An arginine stands on a helix of our target, offering a positive charge beside a stretch of largely nonpolar surface. The target is a 2'-5' RNA ligase family protein from a Burkholderiales bacterium, and we approach it with a 67-residue minibinder. All the structures and binding outcomes here come from computation, and none from measurement.

Here is the target: MSAEAYSFWLVPEAPVEREFGTLVRALAPLFGMPAFAPHATVQGDLDLSADEAESIARELVDGESPLAWRAWGIQWTEHPFRTFFVAFDRADRFHALLERAARLTGTREGLSPFPHLSLAYGSLPVREKIARSRPLAGAVEGRTIRFDRLVVALSGKEIPVGDWRVVATVNLGPDP

And here is the starting binder: MIKEELRKAYEEFSENSNEDDEEQLKALKKFFSELGLDPDDVEDFWKDNKGFLIRIFFTIAKAYGII

The predicted pose of the binder on its target:
């Protein structure tokens, strides 16, 4: 089997995607890992073909409107894929979307453990994470971030971050 | 070296901090282009949320020891 794995990502609306994309690219050299497209994972590292993943993605968000989540700040952990991220204290429909994804894919593996939007990966001392988070926190705290697309990305634990790419995009429906 | 080019762009921004937006934006485009960002994306970010872009700029400059 080739080293292919796919993930379902929620993507922020274009102006916000650009803002976080800029931040991700600017932080990448400091954290020592490649930049990536800003996203919130629904389910990742799936052993599917690209066509299977796209078919499931379209069914997953059929009838869905954009999701609005409230950012609470910037947090960090020692986990390699939750290193430095925007945290949310309100993420409407997050759990319902994950449950639907698990039904459609037939597995609970790869489900996101909590709503987050990563800004950087890599291993940095906590002191450095605190220093970098402090001037940025005011710009994100309390913001409502709307997600208007679900994408299928070539992305997984065996795929170098620099090789991650979007292979399909599904627009969410209009607000009710 | 990337640090020296970042320093030059930072100095252009600092010398134009009281200038019109056009000169500040030009310096920011130069700064972020050294980090691999497309100047058009920087300009769009500036139009949408200038304050956040400037916060990122200072954060990165400080991290590289420029300030």
């Amino acid at each position: 089997m080739s080293a292919e794995a796919y993930s379902f990502w929620l993507v922020p609306e274009a102006p916000v995607e650009r803002e976080f994309g800029t931040l991700v690219r600017a932080l990448a050299p400091l954290f020592g890992m490649p930049a990536f497209a800003p996203h919130a994972t629904v389910q990742g590292d799936l052993d599917l073909s690209a066509d299977e993943a796209e078919s499931i993605a379209r069914e997953l968000v059929d009838g869905e409107s954009p999701l609005a989540w409230r950012a609470w700040g910037i947090q960090w952990t020692e986990h390699p894929f939750r290193t430095f991220f925007v945290a949310f204290d309100r993420a409407d429909r997050f759990h319902a979307l994950l449950e639907r994804a698990a039904r459609l894919t037939g597995t609970r593996e790869g489900l996101s453990p909590f709503p987050h939007l990563s800004l950087a990966y890599g291993s940095l001392p906590v002191r450095e994470k605190i220093a970098r988070s402090r001037p940025l926190a005011g710009a994100v705290e309390g913001r409502t971030i709307r997600f208007d697309r679900l994408v299928v990305a070539l992305s997984g634990k065996e795929i170098p971050v620099g090789d991650w790419r979007v292979v399909a995009t599904v627009n969410l429906g209009p607000d009710p | 070296m990337i640090k020296e080019e970042l320093r030059k762009a930072y100095e252009e921004f600092s010398e134009n901090s009281n200038e019109d937006d056009e000169e500040q934006l030009k310096a920011l485009k130069k700064f972020f282009s050294e980090l691999g960002l497309d100047p058009d994306d920087v300009e769009d970010f500036w139009k949408d949320n200038k304050g956040f872009l400037i916060r990122i700029f200072f954060t990165i400059a400080k991290a590289y020891g420029i300030i």

That arginine is the target's R18, which forms salt bridges with the binder's D44 and D48. The binder's fourth helix runs along the target's L23, A26, L30 and P135. Edits are always to the binder, and we compare each variant with the parent sequence, meaning the best design so far.

I56L makes predicted binding much weaker. In the fourth helix, I56 rests against the target's L23, and with leucine the binder has no reliable placement. The two side chains are the same size, so this spot seems sensitive to shape.

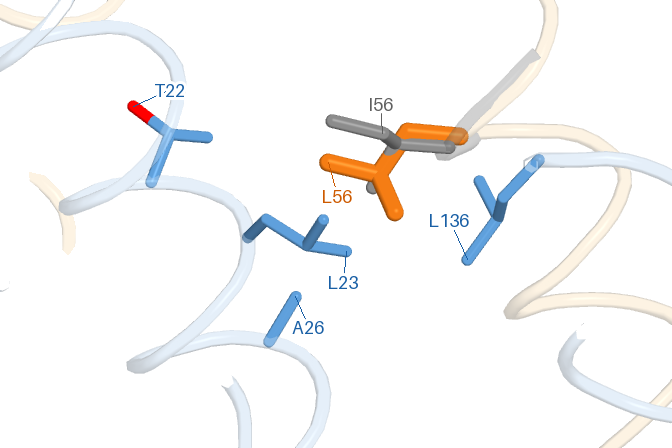
I56L, laid onto the earlier design's pose near target T22, L23, A26 and L136, with the old side chain gray, the new one orange and target residues blue. In every panel, a dashed line is a polar contact in that particular model; the discussion ignores those that don't recur across predictions.

Consider F45W, which tends to leave predicted binding alone. In the third helix, F45 lies against the target's E19 and T22, and tryptophan also reaches R18. The pose shifts, adding contacts elsewhere but costing the binder's N49 its hydrogen bond to target E19. Gains and losses may cancel.

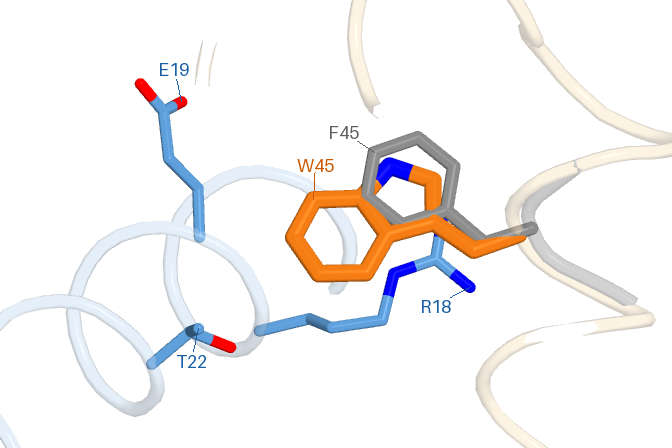
F45W beside target R18, E19 and T22, with the old binder laid onto the new pose.

For the F45N variant, computed binding is on par with that of the parent sequence. Asparagine hydrogen bonds to the target's T22 and to the backbone of R18 and E19. Those bonds plausibly make up for the missing ring, but we keep phenylalanine.

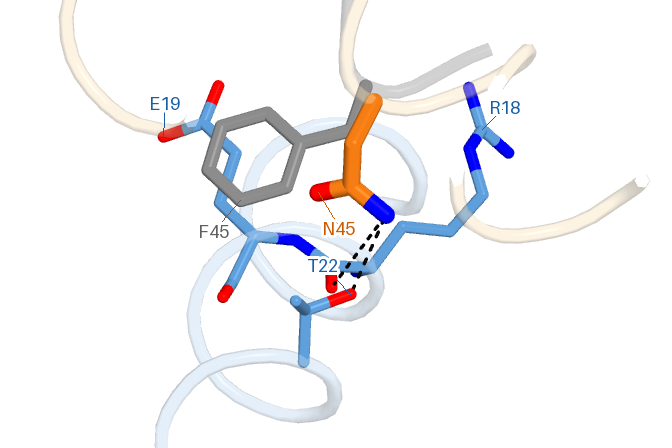
F45N with target R18, E19 and T22.

When introduced into this binder, Q24V/K62E improves predicted binding. Position 24, in the second helix, has no steady target contact before or after. Position 62, in the fourth, goes from none to brushing the target's R132. An acid should suit that neighbor better than lysine does, though we cannot credit either edit alone. Both enter the parent sequence.

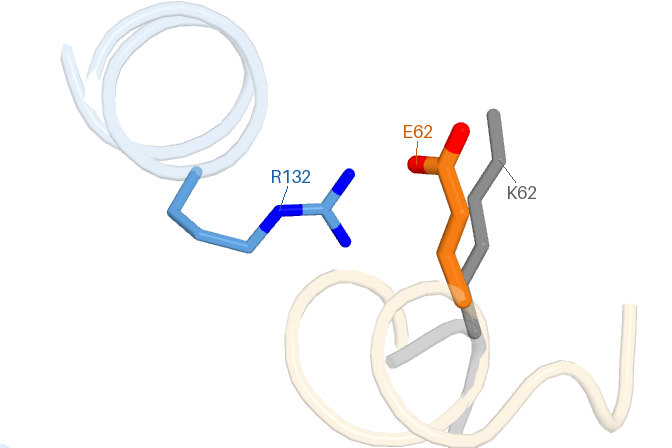
K62E and the target's R132.

The likely effect of R55F is that binding gets much weaker. From the fourth helix, R55 hydrogen bonds to the backbone of target P135 and leans on P135 and G138. With phenylalanine, no convincing complex emerges. Perhaps a rigid, nonpolar ring is hard to accommodate against this stretch of backbone.

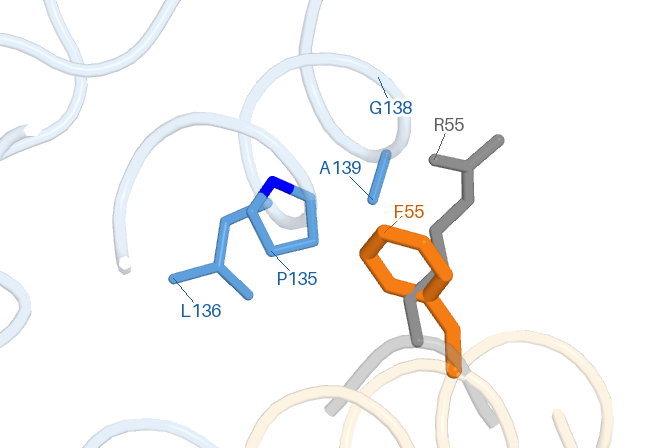
R55F near target P135, L136, G138 and A139.

N49W makes modelled binding far weaker. N49, in the loop before the fourth helix, touches and hydrogen bonds to the target's E19. The variant finds no dependable pose, suggesting that tryptophan is too bulky to replace this compact polar contact.

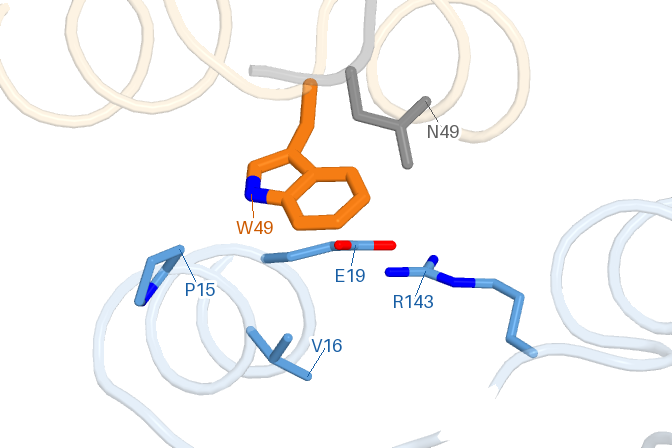
N49W among target P15, V16, E19 and R143.

Consider L35I, which is expected to worsen binding. Either residue, sitting in the second helix, contacts the target's A26. Elsewhere, the binder's D41 gains a salt bridge to target R25, while D44 loses its packing against R18. These contacts do not clearly explain the decline.

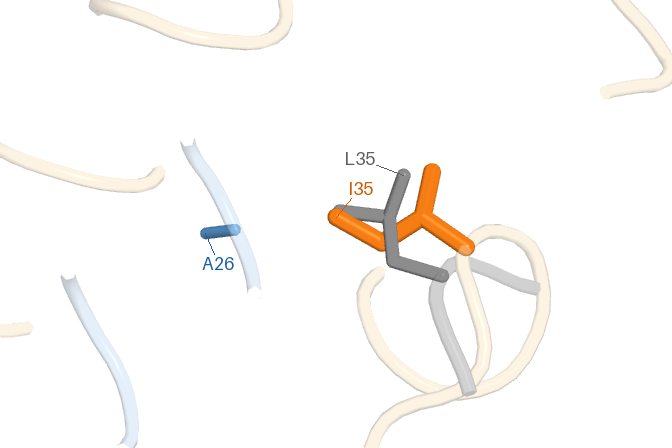
L35I facing target A26.

Next is the A63Y variant, whose predicted binding falls far below that of the parent sequence. A63, in the fourth helix, nestles against the target's L30 and R132. Tyrosine leaves the binder without a credible placement, probably because a ring cannot fit where a methyl group sits.

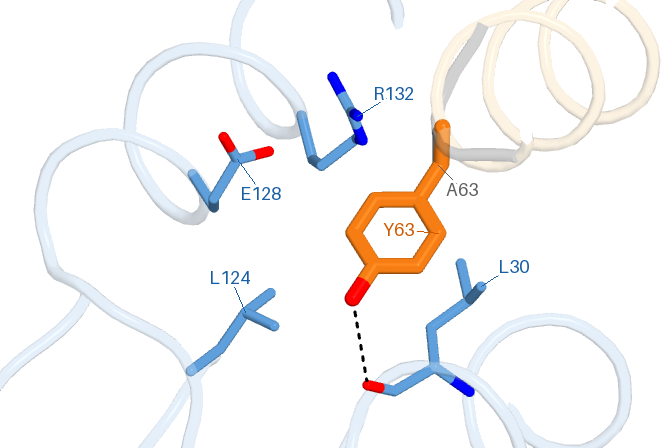
A63Y near target L30, L124, E128 and R132.

Introducing L37W severely impairs modelled binding. The loop residue L37 lies against the target's T22 and R25, and with tryptophan the docking becomes uncertain. I would infer that there is room for a medium aliphatic side chain and little more.

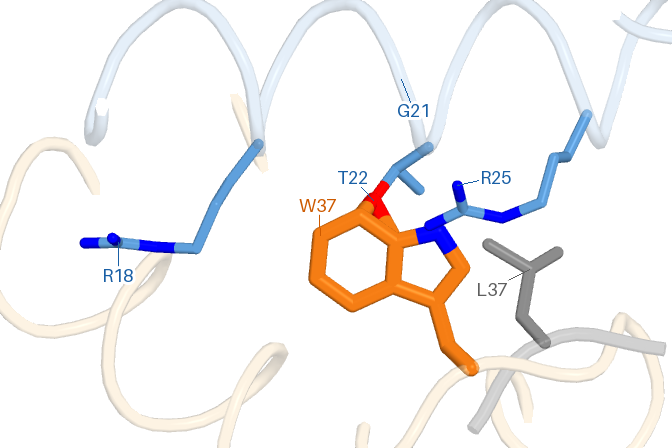
L37W with target R18, G21, T22 and R25.

The predicted effect of F32M is a large loss of binding. F32, in the second helix, only grazes the target's A26, yet the methionine variant has no trustworthy pose. So light a contact hardly explains this; the ring may help hold the binder's own helices together.

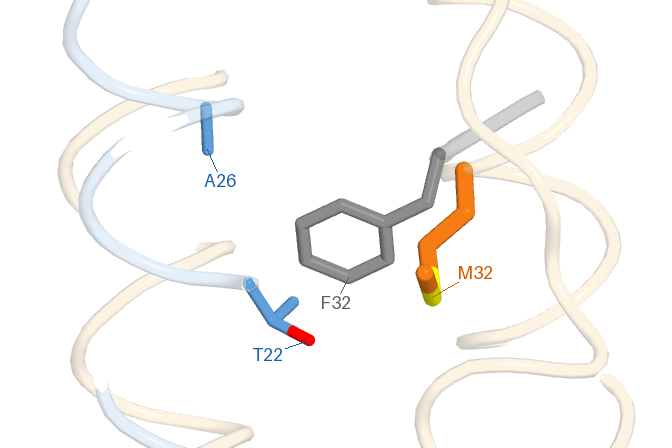
F32M beside target T22 and A26.

R55D makes predicted binding much stronger. Arginine's hydrogen bond to the target's P135 backbone disappears, and aspartate only skims P135, L136 and A139, so added contact is no explanation. Phenylalanine also removed the positive charge and fared badly. The benefit may therefore come from being small and acidic near a site bearing several arginines. We carry D55 forward.

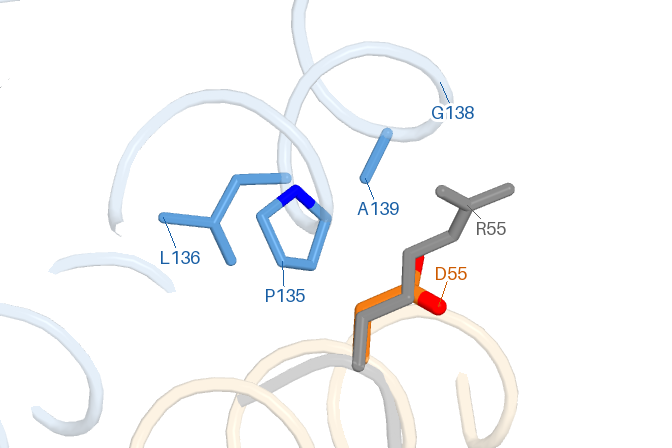
R55D near target P135, L136, G138 and A139.

Consider F45I, which worsens computed binding sharply. Isoleucine keeps the contacts with target E19 and T22 and adds R18, while the binder's D44 gains a salt bridge to R18. Those contacts do not account for the loss. Unlike tryptophan and asparagine, tolerated in an earlier parent sequence, isoleucine branches next to the backbone, which may sit poorly in this helix.

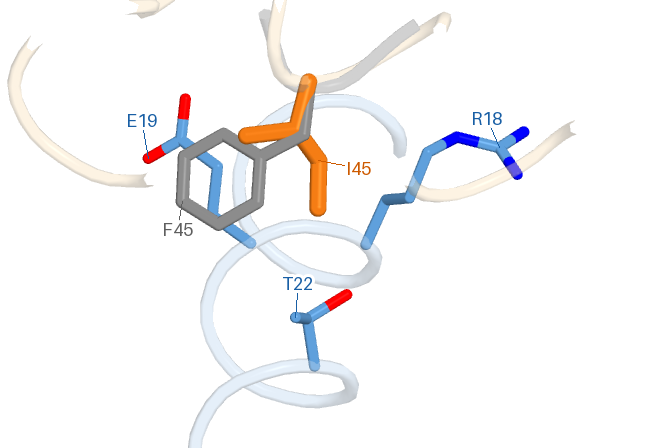
F45I against target R18, E19 and T22.

With I60M, modelled binding is much weaker than that of the parent sequence. In the fourth helix, I60 contacts the target's A26, and methionine extends to L30 as well. The binder's L37 and T59 also pick up contacts, with target A26 and L136 respectively. Nothing in these gains explains the drop.

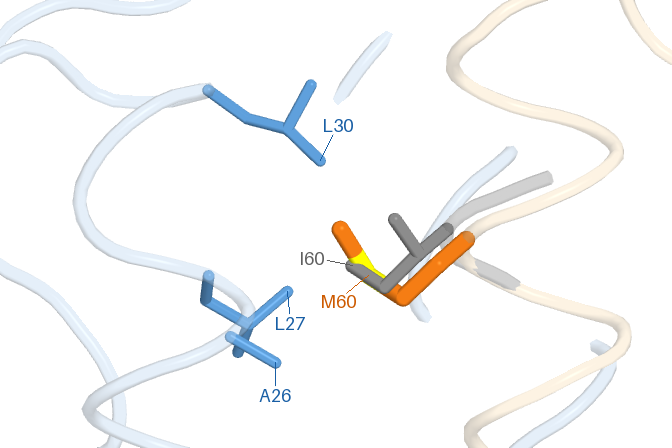
I60M with target A26, L27 and L30.

Introduced together, F52M/L53A greatly impairs predicted binding. Early in the fourth helix, F52 spans the target's E19, F20, L23 and A139, while L53 just reaches T22. The variant has no well-defined position on the target. Losing the broad ring is a natural suspect, but trimming L53 could also weaken the binder's core.

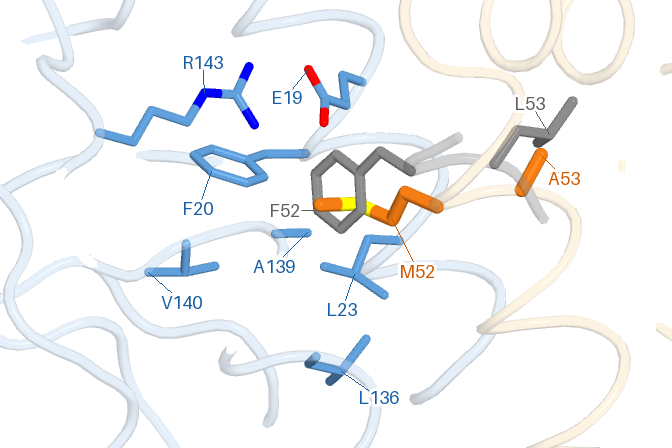
F52M/L53A, with target E19, F20, L23, L136, A139, V140 and R143.

The likely effect of T59M is that binding gets stronger. In the fourth helix, threonine contacts the target's R132 and P135. Methionine keeps both and reaches L27 and L136, so its long, flexible side chain appears to fill nonpolar space that threonine leaves open. M59 joins the parent sequence.

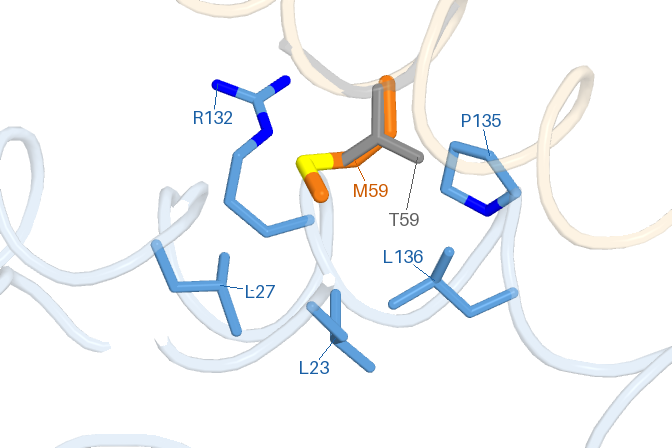
T59M among target L23, L27, R132, P135 and L136.

F45R makes expected binding far weaker. Where phenylalanine lies across the target's E19 and T22, arginine yields no reliable complex. Although E19 is acidic, the target's R18 and R25 are nearby and may repel another positive charge.

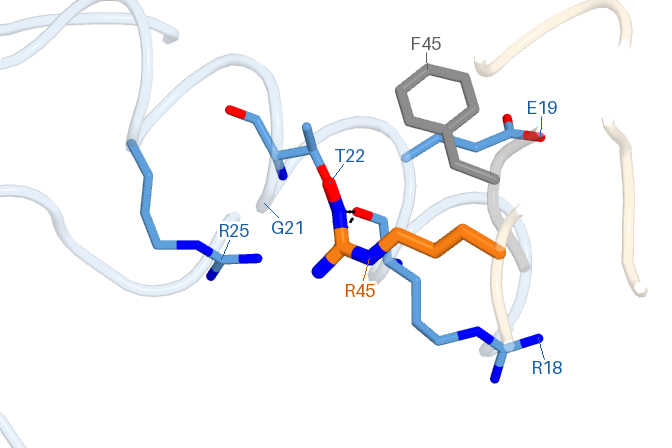
F45R near target R18, E19, G21, T22 and R25.

Consider E19K/F45I, which lowers predicted binding steeply. This E19 is the binder's own, a loop residue with no steady target contact as either glutamate or lysine. I45 again meets the target's R18, E19 and T22, and the binder's E62 loses a salt bridge it makes to target R132 in the parent sequence. F45I alone was already very unfavorable, so the lysine's role is unclear.

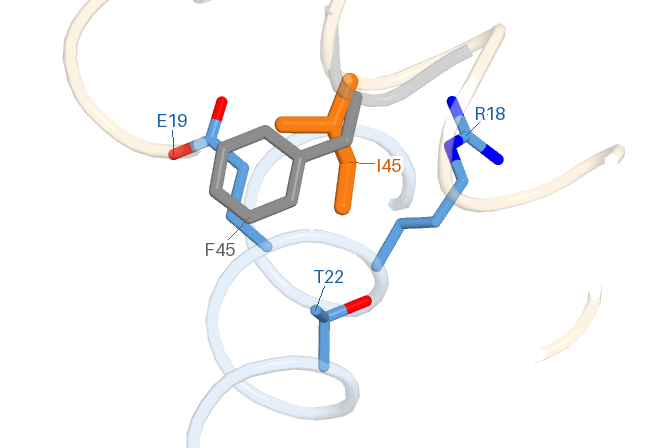
F45I, from the E19K/F45I variant, beside target R18, E19 and T22.

We return to I60M, now next to M59, and its predicted binding is stronger than that of the parent sequence. Like isoleucine, M60 contacts the target's A26. Elsewhere, the binder's I2 meets target P29, F32 meets T22, and the L35 backbone hydrogen bonds to R25, while M59 lets go of L136. Only T59M separates this variant from the earlier I60M, so the neighboring methionines may seat the binder differently together. We keep the edit.

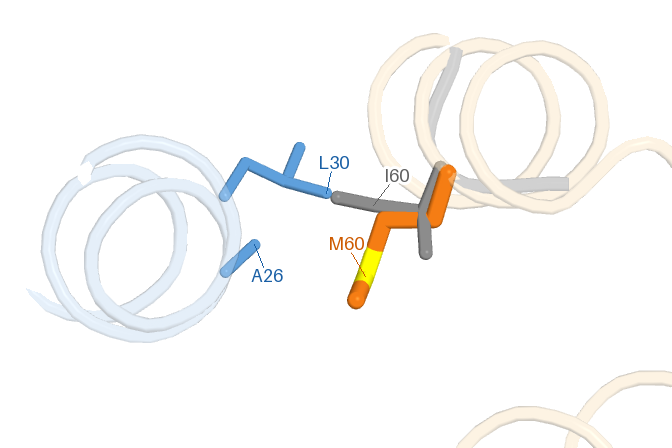
I60M with target A26 and L30.

The best design overall is thus Q24V/R55D/T59M/I60M/K62E, with a confidently modelled interface and predicted binding far stronger than at the start.

Its sequence is: MIKEELRKAYEEFSENSNEDDEEVLKALKKFFSELGLDPDDVEDFWKDNKGFLIDIFFMMAEAYGII

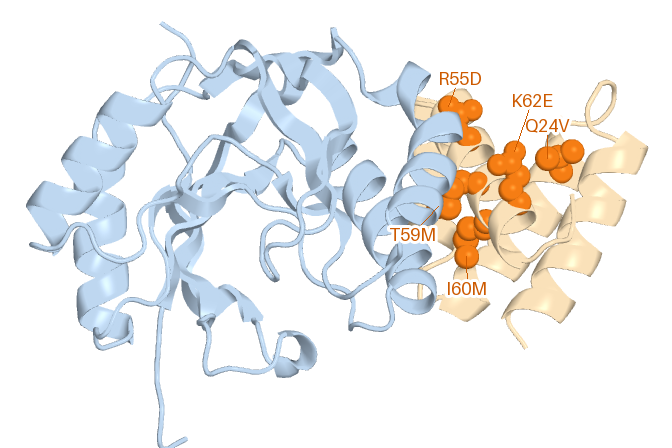
The whole final complex, with the target pale blue, the binder pale orange and the side chains that differ from the start as orange spheres.

So what does this target want? The predictions favor a closely fitted nonpolar face on the binder's fourth helix: F52 over the target's F20 and L23, I56 against L23, a small A63 by L30 and R132, and a long M59 reaching L27. Methionine at 60 is favored with M59 beside it, and strongly disfavored with threonine there. The binder's L35, L37 and F32 are best left in place along the target's T22, R25 and A26.

Around that face, the predictions favor polar and acidic residues on the binder. N49 hydrogen bonds to target E19, D41 and D48 pair with R18, and a small acid suits position 55. E62 near target R132 is plausible, though it was only introduced alongside V24. Position 45 accepts phenylalanine and, in the starting design, tryptophan or asparagine, but isoleucine and arginine fare badly there. Avoid large rings at 37, 49, 55 and 63, and do not assume that leucine and isoleucine are interchangeable at 35 or 56.